The target is a DUF4936 family protein from Noviherbaspirillum.

Target sequence: MHTDLYIYYRVPVAHAAVLQVKVAEMQQSIAQEYGIVAKLKRRPEAKNDRHTWMEVYYDVPAGFDAIASNAALQTGVSVLIDGERHTEIFLDCSTCA

Starting minibinder sequence: MREEVEYFLENADTMTPEEAEEEGEKLLEEYLKNGADEDDDDDWFLIFRLIAFLEWLRRRRNQ

Predicted complex (target, then binder):
């Protein structure tokens, strides 16, 4: 079973430079601790001075959504975004409903 | 277009991964061109749920 995690949120352009550093540090720490691949993506255009960023984590262990949420709080990522982080989880499972 | 995207995301598990990727990419392109307002939270959620789902399908195809 392979589980990937996709987390997206809106980022005010004014916060982007600081937030990029914080997310990179957070993802590096998580990648080292859990041995997972982490990526950060953004759509190219801004709307109303906000971009949408997507964090991508491949082959995550059970409960990783809670780990990622806590890391975002502890590093200050959650206070720099506009609104909430939204998580999508996808499973490779023939019996998923 | 919102209803079509919602239906697709709710029912994509009835398709092969290849069929779902092709249909999903078409729907995303049409939605962004023809009706989506990224400042509207409902459209924003659907756009990014669809983007995330397509990224998942592409990753599986490359495995």
């Amino acid at each position: 079973m392979h589980t990937d995690l996709y987390i997206y949120y809106r980022v005010p352009v004014a916060h982007a430079a600081v937030l990029q550093v914080k997310v990179a540090e957070m993802q590096q720490s998580i990648a080292q601790e859990y041995g997972i691949v982490a990526k950060l993506k953004r759509r190219p255009e801004a709307k109303n001075d906000r971009h949408t960023w997507m964090e991508v984590y491949y082959d995550v262990p059970a409960g990783f959504d809670a780990i990622a949420s806590n890391a975002a709080l502890q590093t200050g990522v959650s206070v720099l975004i506009d609104g909430e982080r939204h998580t999508e989880i996808f499973l490779d499972c023939s019996t998923c409903a | 277009m919102r209803e079509e995207v919602e239906y697709f995301l709710e029912n994509a598990d009835t398709m092969t991964p290849e069929e779902a990727e092709e249909e999903g990419e078409k729907l995303l392109e049409e939605y962004l061109k023809n009706g989506a307002d990224e400042d509207d939270d409902d459209d924003w959620f659907l756009i990014f749920r669809l983007i995330a789902f397509l990224e998942w399908l592409r990753r599986r195809r490359n495995q």

All structures and binding outcomes here are computational predictions, and none has been measured.

## Trial 1

Problem: The binder's loop residue D39 rests against target N48, hydrogen-bonds to it and forms a salt bridge with target R50. What does D39H do?

Solution: It is predicted to be strongly deleterious, and the starting sequence remains the working design. No reliable complex emerges, but a mostly neutral histidine is probably a poor substitute for an acid beside R50.

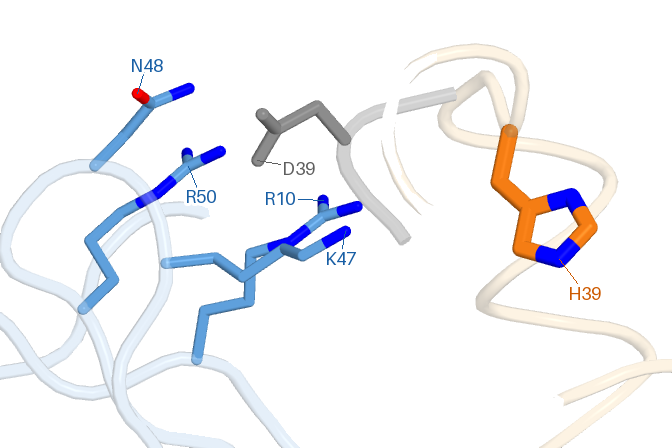
D39H laid onto the earlier pose near target R10, K47, N48 and R50, with the old side chain gray, the new one orange and target residues blue. These views use one predicted model apiece and draw its polar contacts as dashes; only those that persist from model to model count as bonds in the text.

## Trial 2

Problem: F45, on the binder's third helix, lies against target Y8 and H86. How does the smaller side chain of F45V fare?

Solution: The mutation is predicted to be neutral and is not kept. Valine only grazes both residues, suggesting that the phenyl ring's packing contributes little.

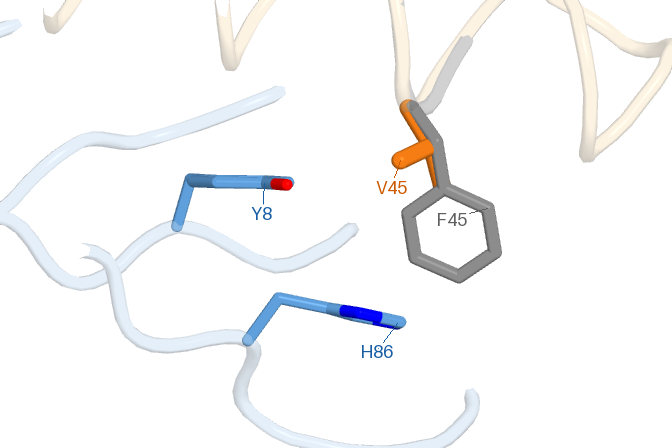
F45V beside target Y8 and H86.

## Trial 3

Problem: Binder D41 pairs with target R10, F45 touches target Y8 and H86, and E55 meets target Y6 and pairs with K41. What follows from D41E/F45Y/E55V?

Solution: The variant is a far poorer predicted binder and is dropped. It has no dependable pose. Losing the charge opposite K41 is a plausible cause, though the three mutations cannot be separated.

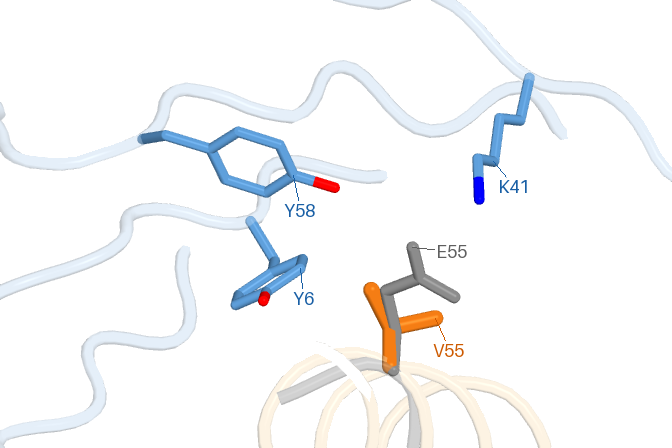
E55V laid onto the earlier pose, with target Y6, K41 and Y58.

## Trial 4

Problem: Binder F48 sits among target Y8, R43 and T52. Does the larger ring of F48W make a difference?

Solution: Predicted binding is about the same, so F48 stays. Tryptophan also reaches target M54, but binder A52 loses M54 and binder F45 loses target H86. The gain and losses may cancel.

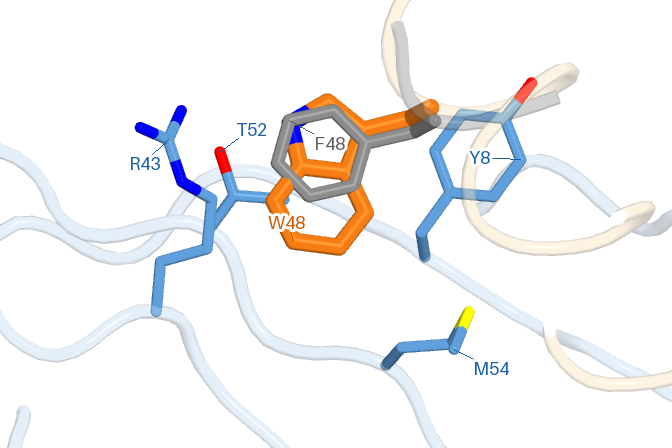
F48W among target Y8, R43, T52 and M54.

## Trial 5

Problem: Along the helix from F48, binder W56 covers target D4, Y6, F90, L91 and D92. Binder R59 touches target Y58 and pairs with target D4 and D59. How does F48W/W56I/R59M compare?

Solution: It is predicted to bind worse and is set aside, with no trustworthy pose. Since F48W alone is neutral, suspicion falls on removing the broad ring at 56, the charge at 59, or both.

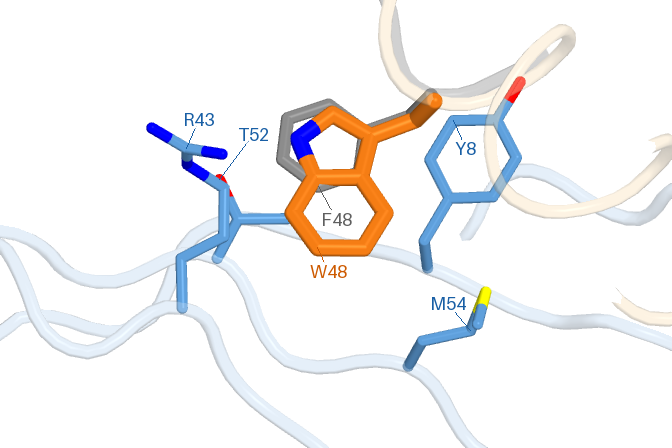
The F48W mutation of this trial, with target Y8, R43, T52 and M54.

## Trial 6

Problem: Binder W44 nestles against target Y8, Y9, R10, T52 and H86, with a hydrogen bond to T52. F45 shares Y8 and H86, while E55 meets target Y6 and K41. What comes of W44D/F45L/E55F?

Solution: The combination is predicted to be strongly deleterious and is discarded. Its placement is uncertain. A small, charged aspartate is unlikely to replace tryptophan's wide packing surface, and phenylalanine cannot form the K41 salt bridge.

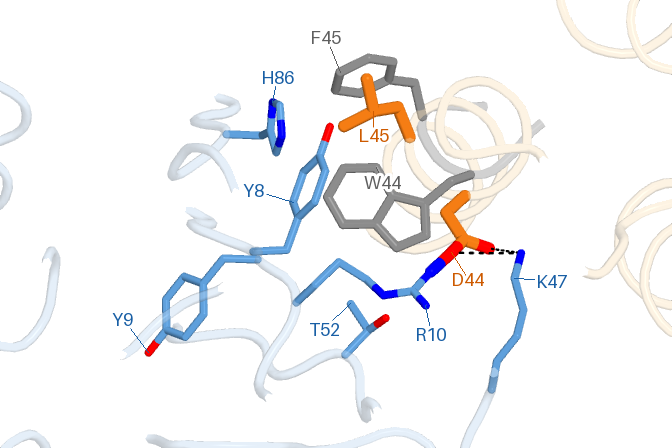
W44D/F45L with target Y8, Y9, R10, K47, T52 and H86.

## Trial 7

Problem: Late in the third helix, binder E55 pairs with target K41, R59 with target D4 and D59, and R60 with target D92. What is the effect of E55D/R59Y/R60L?

Solution: This is a better predicted binder and becomes the working design. D55 keeps the K41 bridge and adds a hydrogen bond to target Y6, Y59 leans on target Y58, and L60 makes no lasting contact. Binder W56 gains a hydrogen bond to target D4, while A52 loses target E88. The new hydrogen bonds and aromatic packing may outweigh the lost salt bridges, but no single mutation can be credited.

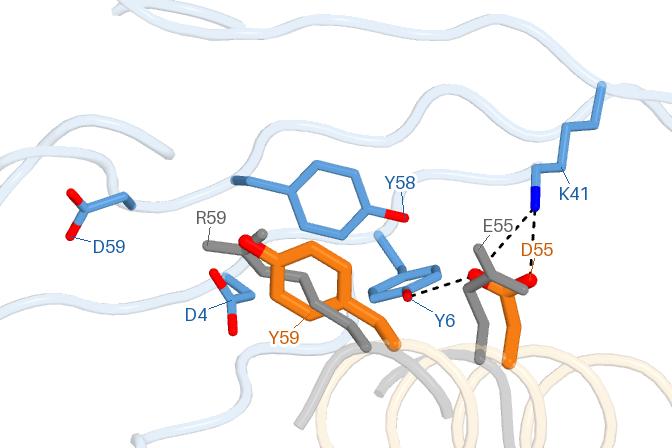
E55D/R59Y with target D4, Y6, K41, Y58 and D59.

## Trial 8

Problem: Binder F48 contacts target Y8, R43 and T52, R49 forms a salt bridge with target E88, and Y59 touches target Y58. Where does F48L/R49N/Y59W lead?

Solution: Predicted binding is far worse, and the working design stands. Without a credible pose the cause is unclear, though branched leucine or bulky tryptophan might fit poorly.

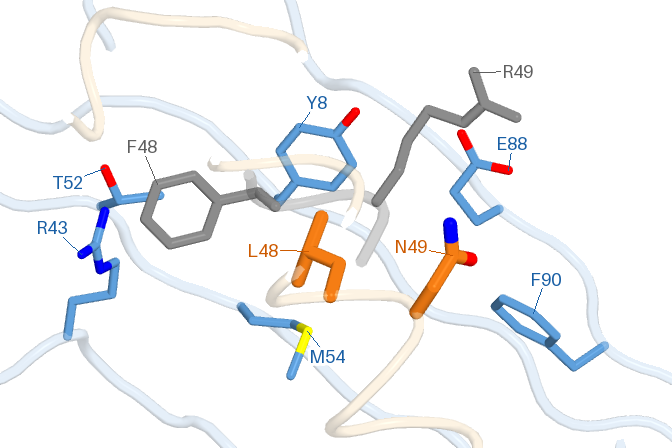
F48L/R49N with target Y8, R43, T52, M54, E88 and F90.

## Trial 9

Problem: Binder F48 and R49 have those same partners, and W56 hydrogen-bonds to target D4 while covering Y6, F90 and L91. What about F48I/R49Y/W56L?

Solution: The variant is a much poorer predicted binder and is not adopted. It cannot be placed reliably. Swapping two aromatic rings for smaller, branched side chains may leave the helix loosely packed against the target's strands.

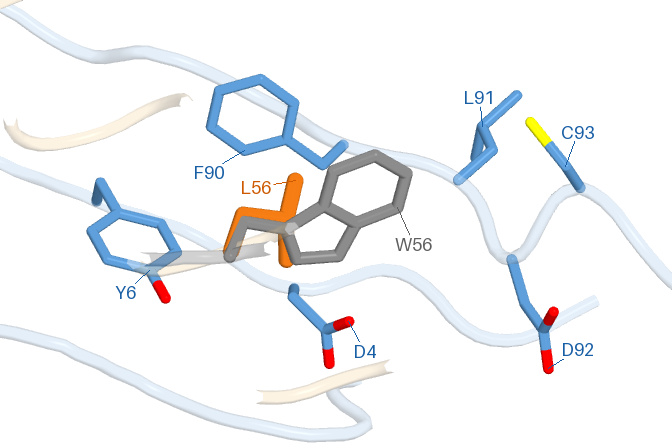
W56L laid onto the earlier pose, with target D4, Y6, F90, L91, D92 and C93.

## Trial 10

Problem: Binder D39 pairs with target R50, D55 bonds with target Y6 and K41, and Y59 rests on target Y58. How does D39M/D55V/Y59S turn out?

Solution: It is predicted to bind far worse and is dropped. No convincing complex is available, but the loss of two acids facing basic residues, along with an aromatic contact, is a likely explanation.

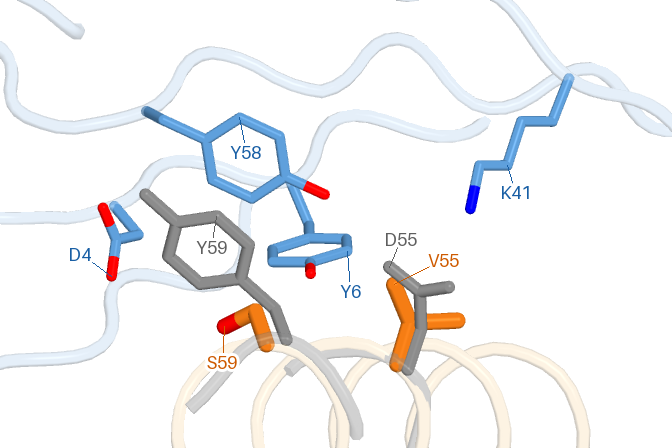
D55V/Y59S laid onto the earlier pose, with target D4, Y6, K41 and Y58.

## Trial 11

Problem: Binder R49 lies along target E88 and pairs with its charge. What happens when R49G removes the side chain?

Solution: The change is predicted to be neutral, and R49 stays. Glycine only brushes target Y8 and E88. New contacts, including binder D37 with target K47 and binder F48 with target M54, may compensate, or the E88 bridge may simply be worth little.

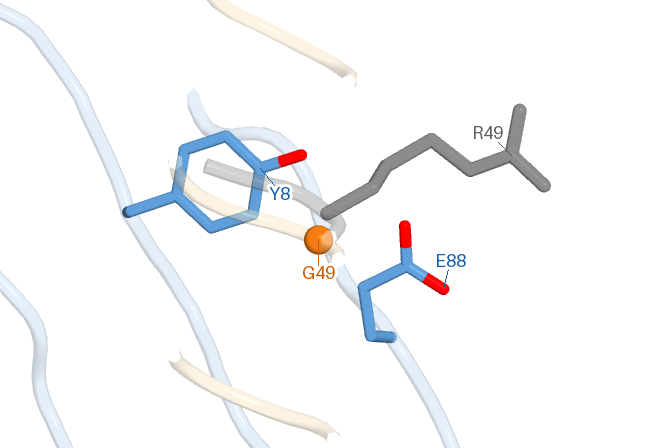
R49G near target Y8 and E88.

## Trial 12

Problem: Binder D41, early in the third helix, forms a salt bridge with target R10. What does D41A do?

Solution: It is predicted to be deleterious and is not kept. Alanine finds no steady partner, and binder R49 also loses target E88. New contacts with target M54 and Y58 apparently fail to compensate, suggesting that the R10 bridge matters.

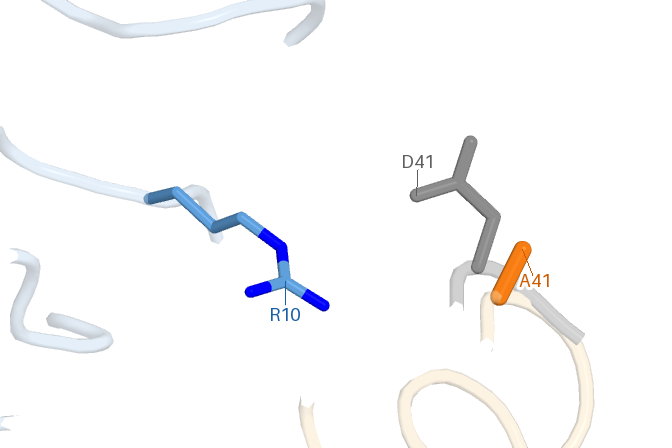
D41A opposite target R10.

## Trial 13

Problem: The ring of binder F48 meets target Y8, R43 and T52. How does the flexible side chain of F48M compare?

Solution: The mutation is predicted to be beneficial and enters the working design. M48 keeps Y8 and T52, binder I51 takes up R43, and binder D55 reaches target M54. The gain comes despite binder D39 losing its bridge to target R50. Unbranched methionine may let the helix settle more closely than a ring or a branched side chain does.

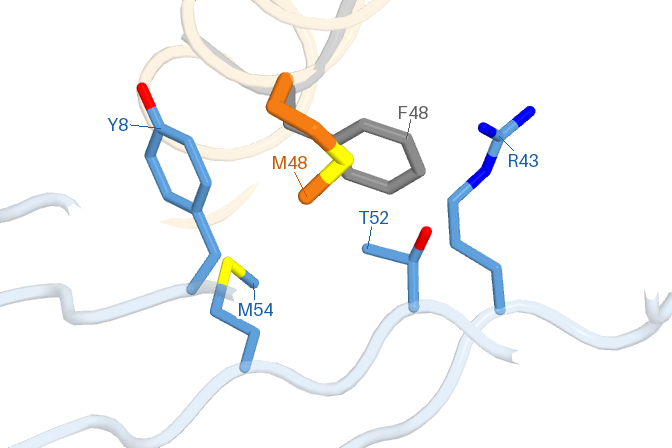
F48M among target Y8, R43, T52 and M54.

## Trial 14

Problem: The binder's loop residue T16 has no steady target contact, Y59 touches target Y58, and L60 now rests on target D92. What results from T16S/Y59R/L60R?

Solution: The variant is a poorer predicted binder and is set aside. R59 regains its bridges to target D4 and D59, R60 hardly reaches D92, and S16 remains uninvolved. Binder W56 loses its hydrogen bond to D4, so arginine at 59 may compete for that acid, though this trial does not isolate it.

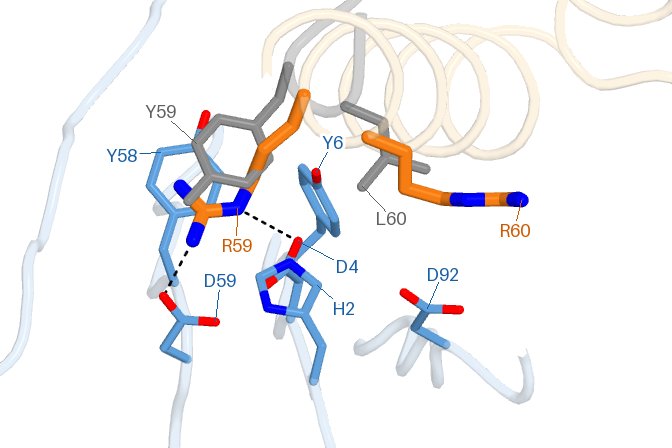
Y59R/L60R with target H2, D4, Y6, Y58, D59 and D92.

## Trial 15

Problem: Binder D39 hydrogen-bonds to target N48, D41 pairs with target R10, and I51 lies against target R43. How does D39A/D41S/I51L fare?

Solution: It is predicted to bind worse, leaving the working design unchanged. L51 still meets R43, but A39 only skims R10 and N48, and S41 has no stable partner. The lost polar contacts are the likely cost, consistent with D41A.

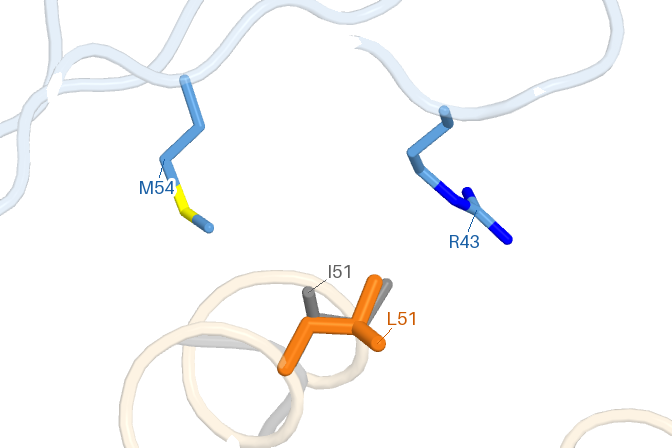
I51L beside target R43 and M54.

## Trial 16

Problem: L32, on the binder's second helix, just reaches target R43. D41 pairs with target R10, and W56 spans target D4, Y6, F90 and L91. What does L32E/D41E/W56M bring?

Solution: The set is predicted to be deleterious and is dropped. E32 gains a bridge to R43 and E41 keeps R10, but M56 gives up L91 and D4. Methionine's side chain cannot donate the hydrogen bond to D4, which may explain part of the decline.

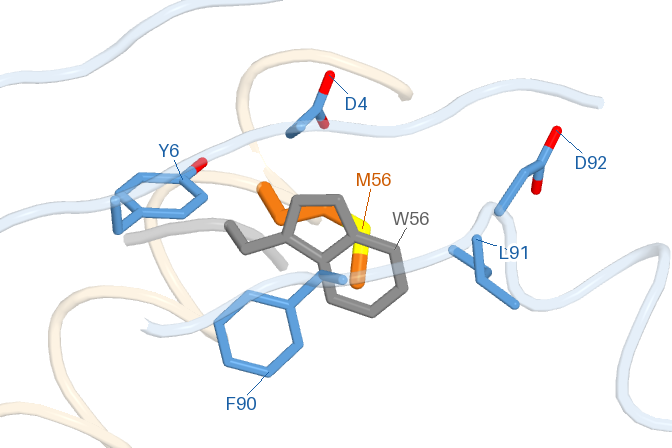
W56M with target D4, Y6, F90, L91 and D92.

## Trial 17

Problem: Binder L32 grazes target R43, I51 presses against it, and D39 hydrogen-bonds to target N48. What is the effect of L32F/D39L/I51V?

Solution: The result is a far poorer predicted binder and is discarded. F32 contacts target R43 and E45, L39 makes a backbone hydrogen bond to target K47, and V51 scarcely reaches R43. Binder E38 loses its bonds to target R10 and R43, and W44 loses target Y8. The new contacts seem to displace more valuable ones.

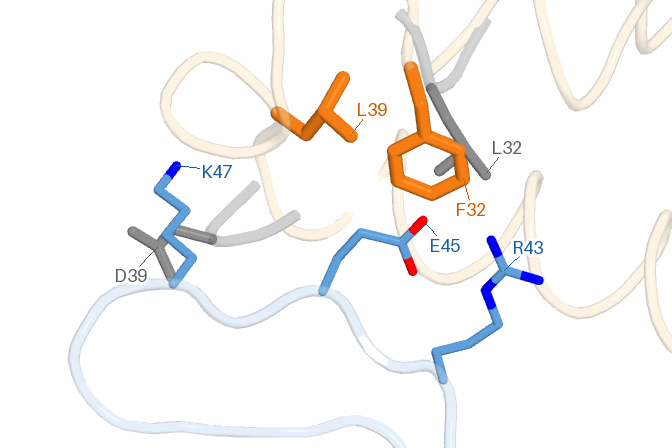
L32F/D39L near target R43, E45 and K47, with the old binder laid onto the new pose.

## Trial 18

Problem: Binder W56 hydrogen-bonds to target D4 and covers Y6, F90 and L91. How does the smaller ring of W56H compare?

Solution: Predicted binding is essentially unchanged, and the mutation is not adopted. Histidine keeps the D4 bond, rests on Y6 and F90, and hydrogen-bonds to the L91 backbone. A ring with a hydrogen-bond donor may matter more than size, which fits the poorer variants containing isoleucine, leucine or methionine here.

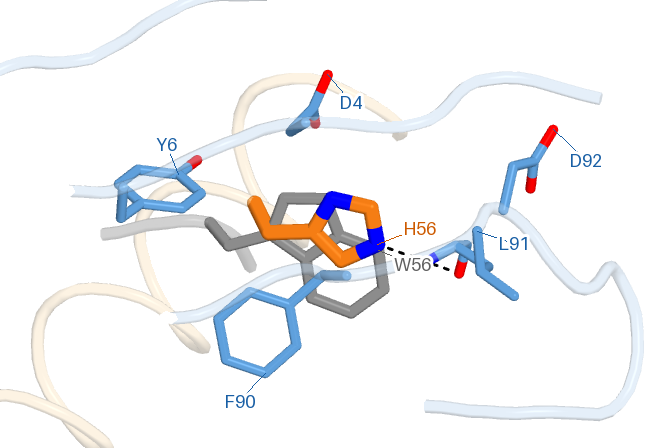
W56H with target D4, Y6, F90, L91 and D92.

## Trial 19

Problem: Binder F45 touches target Y8 and H86, W56 spans target D4, Y6, F90 and L91, and L60 meets target D92. What comes of F45Q/W56H/L60R?

Solution: It is predicted to bind better and becomes the working design. Q45 keeps both partners, and H56 bonds to D4 while contacting Y6, F90, L91 and D92. R60 touches target H2 and D92 and forms salt bridges with target D4 and D59. With tyrosine at 59, the smaller histidine may give R60 access to acids it misses in trial 14. W56H alone is neutral, and the other two mutations are not isolated.

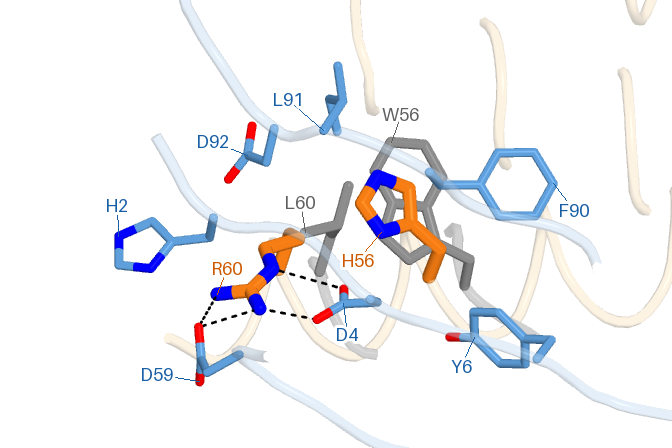
W56H/L60R with target H2, D4, Y6, D59, F90, L91 and D92.

## The resulting design

The best design is that of trial 19, a far better predicted binder than the start. It carries F45Q/F48M/E55D/W56H/R59Y, with position 60 back to its original arginine.

Final sequence: MREEVEYFLENADTMTPEEAEEEGEKLLEEYLKNGADEDDDDDWQLIMRLIAFLDHLRYRRNQ

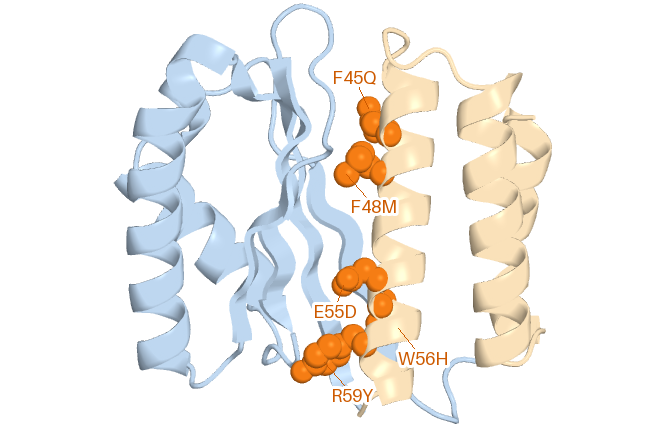
The final complex, with the target pale blue, the binder pale orange and side chains that differ from the start as orange spheres.

## What this target wants

The predictions favor a helix laid across the target's strands, with close packing in the middle and matched charges at both ends. Binder W44 covers the patch around target Y8, R10 and T52, although its only replacement comes alongside other mutations. Flexible methionine is preferred at binder position 48, while I51 meets target R43 and A52 and F53 meet target F90. Binder positions 45 and 49 appear more tolerant.

At one end, the predictions favor binder acids E38, D39 and D41, facing target R43, N48 and R10. Toward the other, they favor a short acid at 55 for target K41, Y6 and Y58, and a hydrogen-bonding ring at 56 for target D4. Tyrosine at 59 suits target Y58, and in combination with binder H56 and Y59, arginine at 60 reaches target D4 and D59.

The changes to avoid are removing the acids at binder positions 39, 41 or 55, putting aspartate at 44, and placing branched aliphatic side chains at 48 or nonaromatic ones at 56. Only the warnings for 39 and 41 rest on single mutations. Extra salt bridges do not guarantee better predicted binding, particularly when the hydrogen bond from binder position 56 to target D4 is lost in the exchange.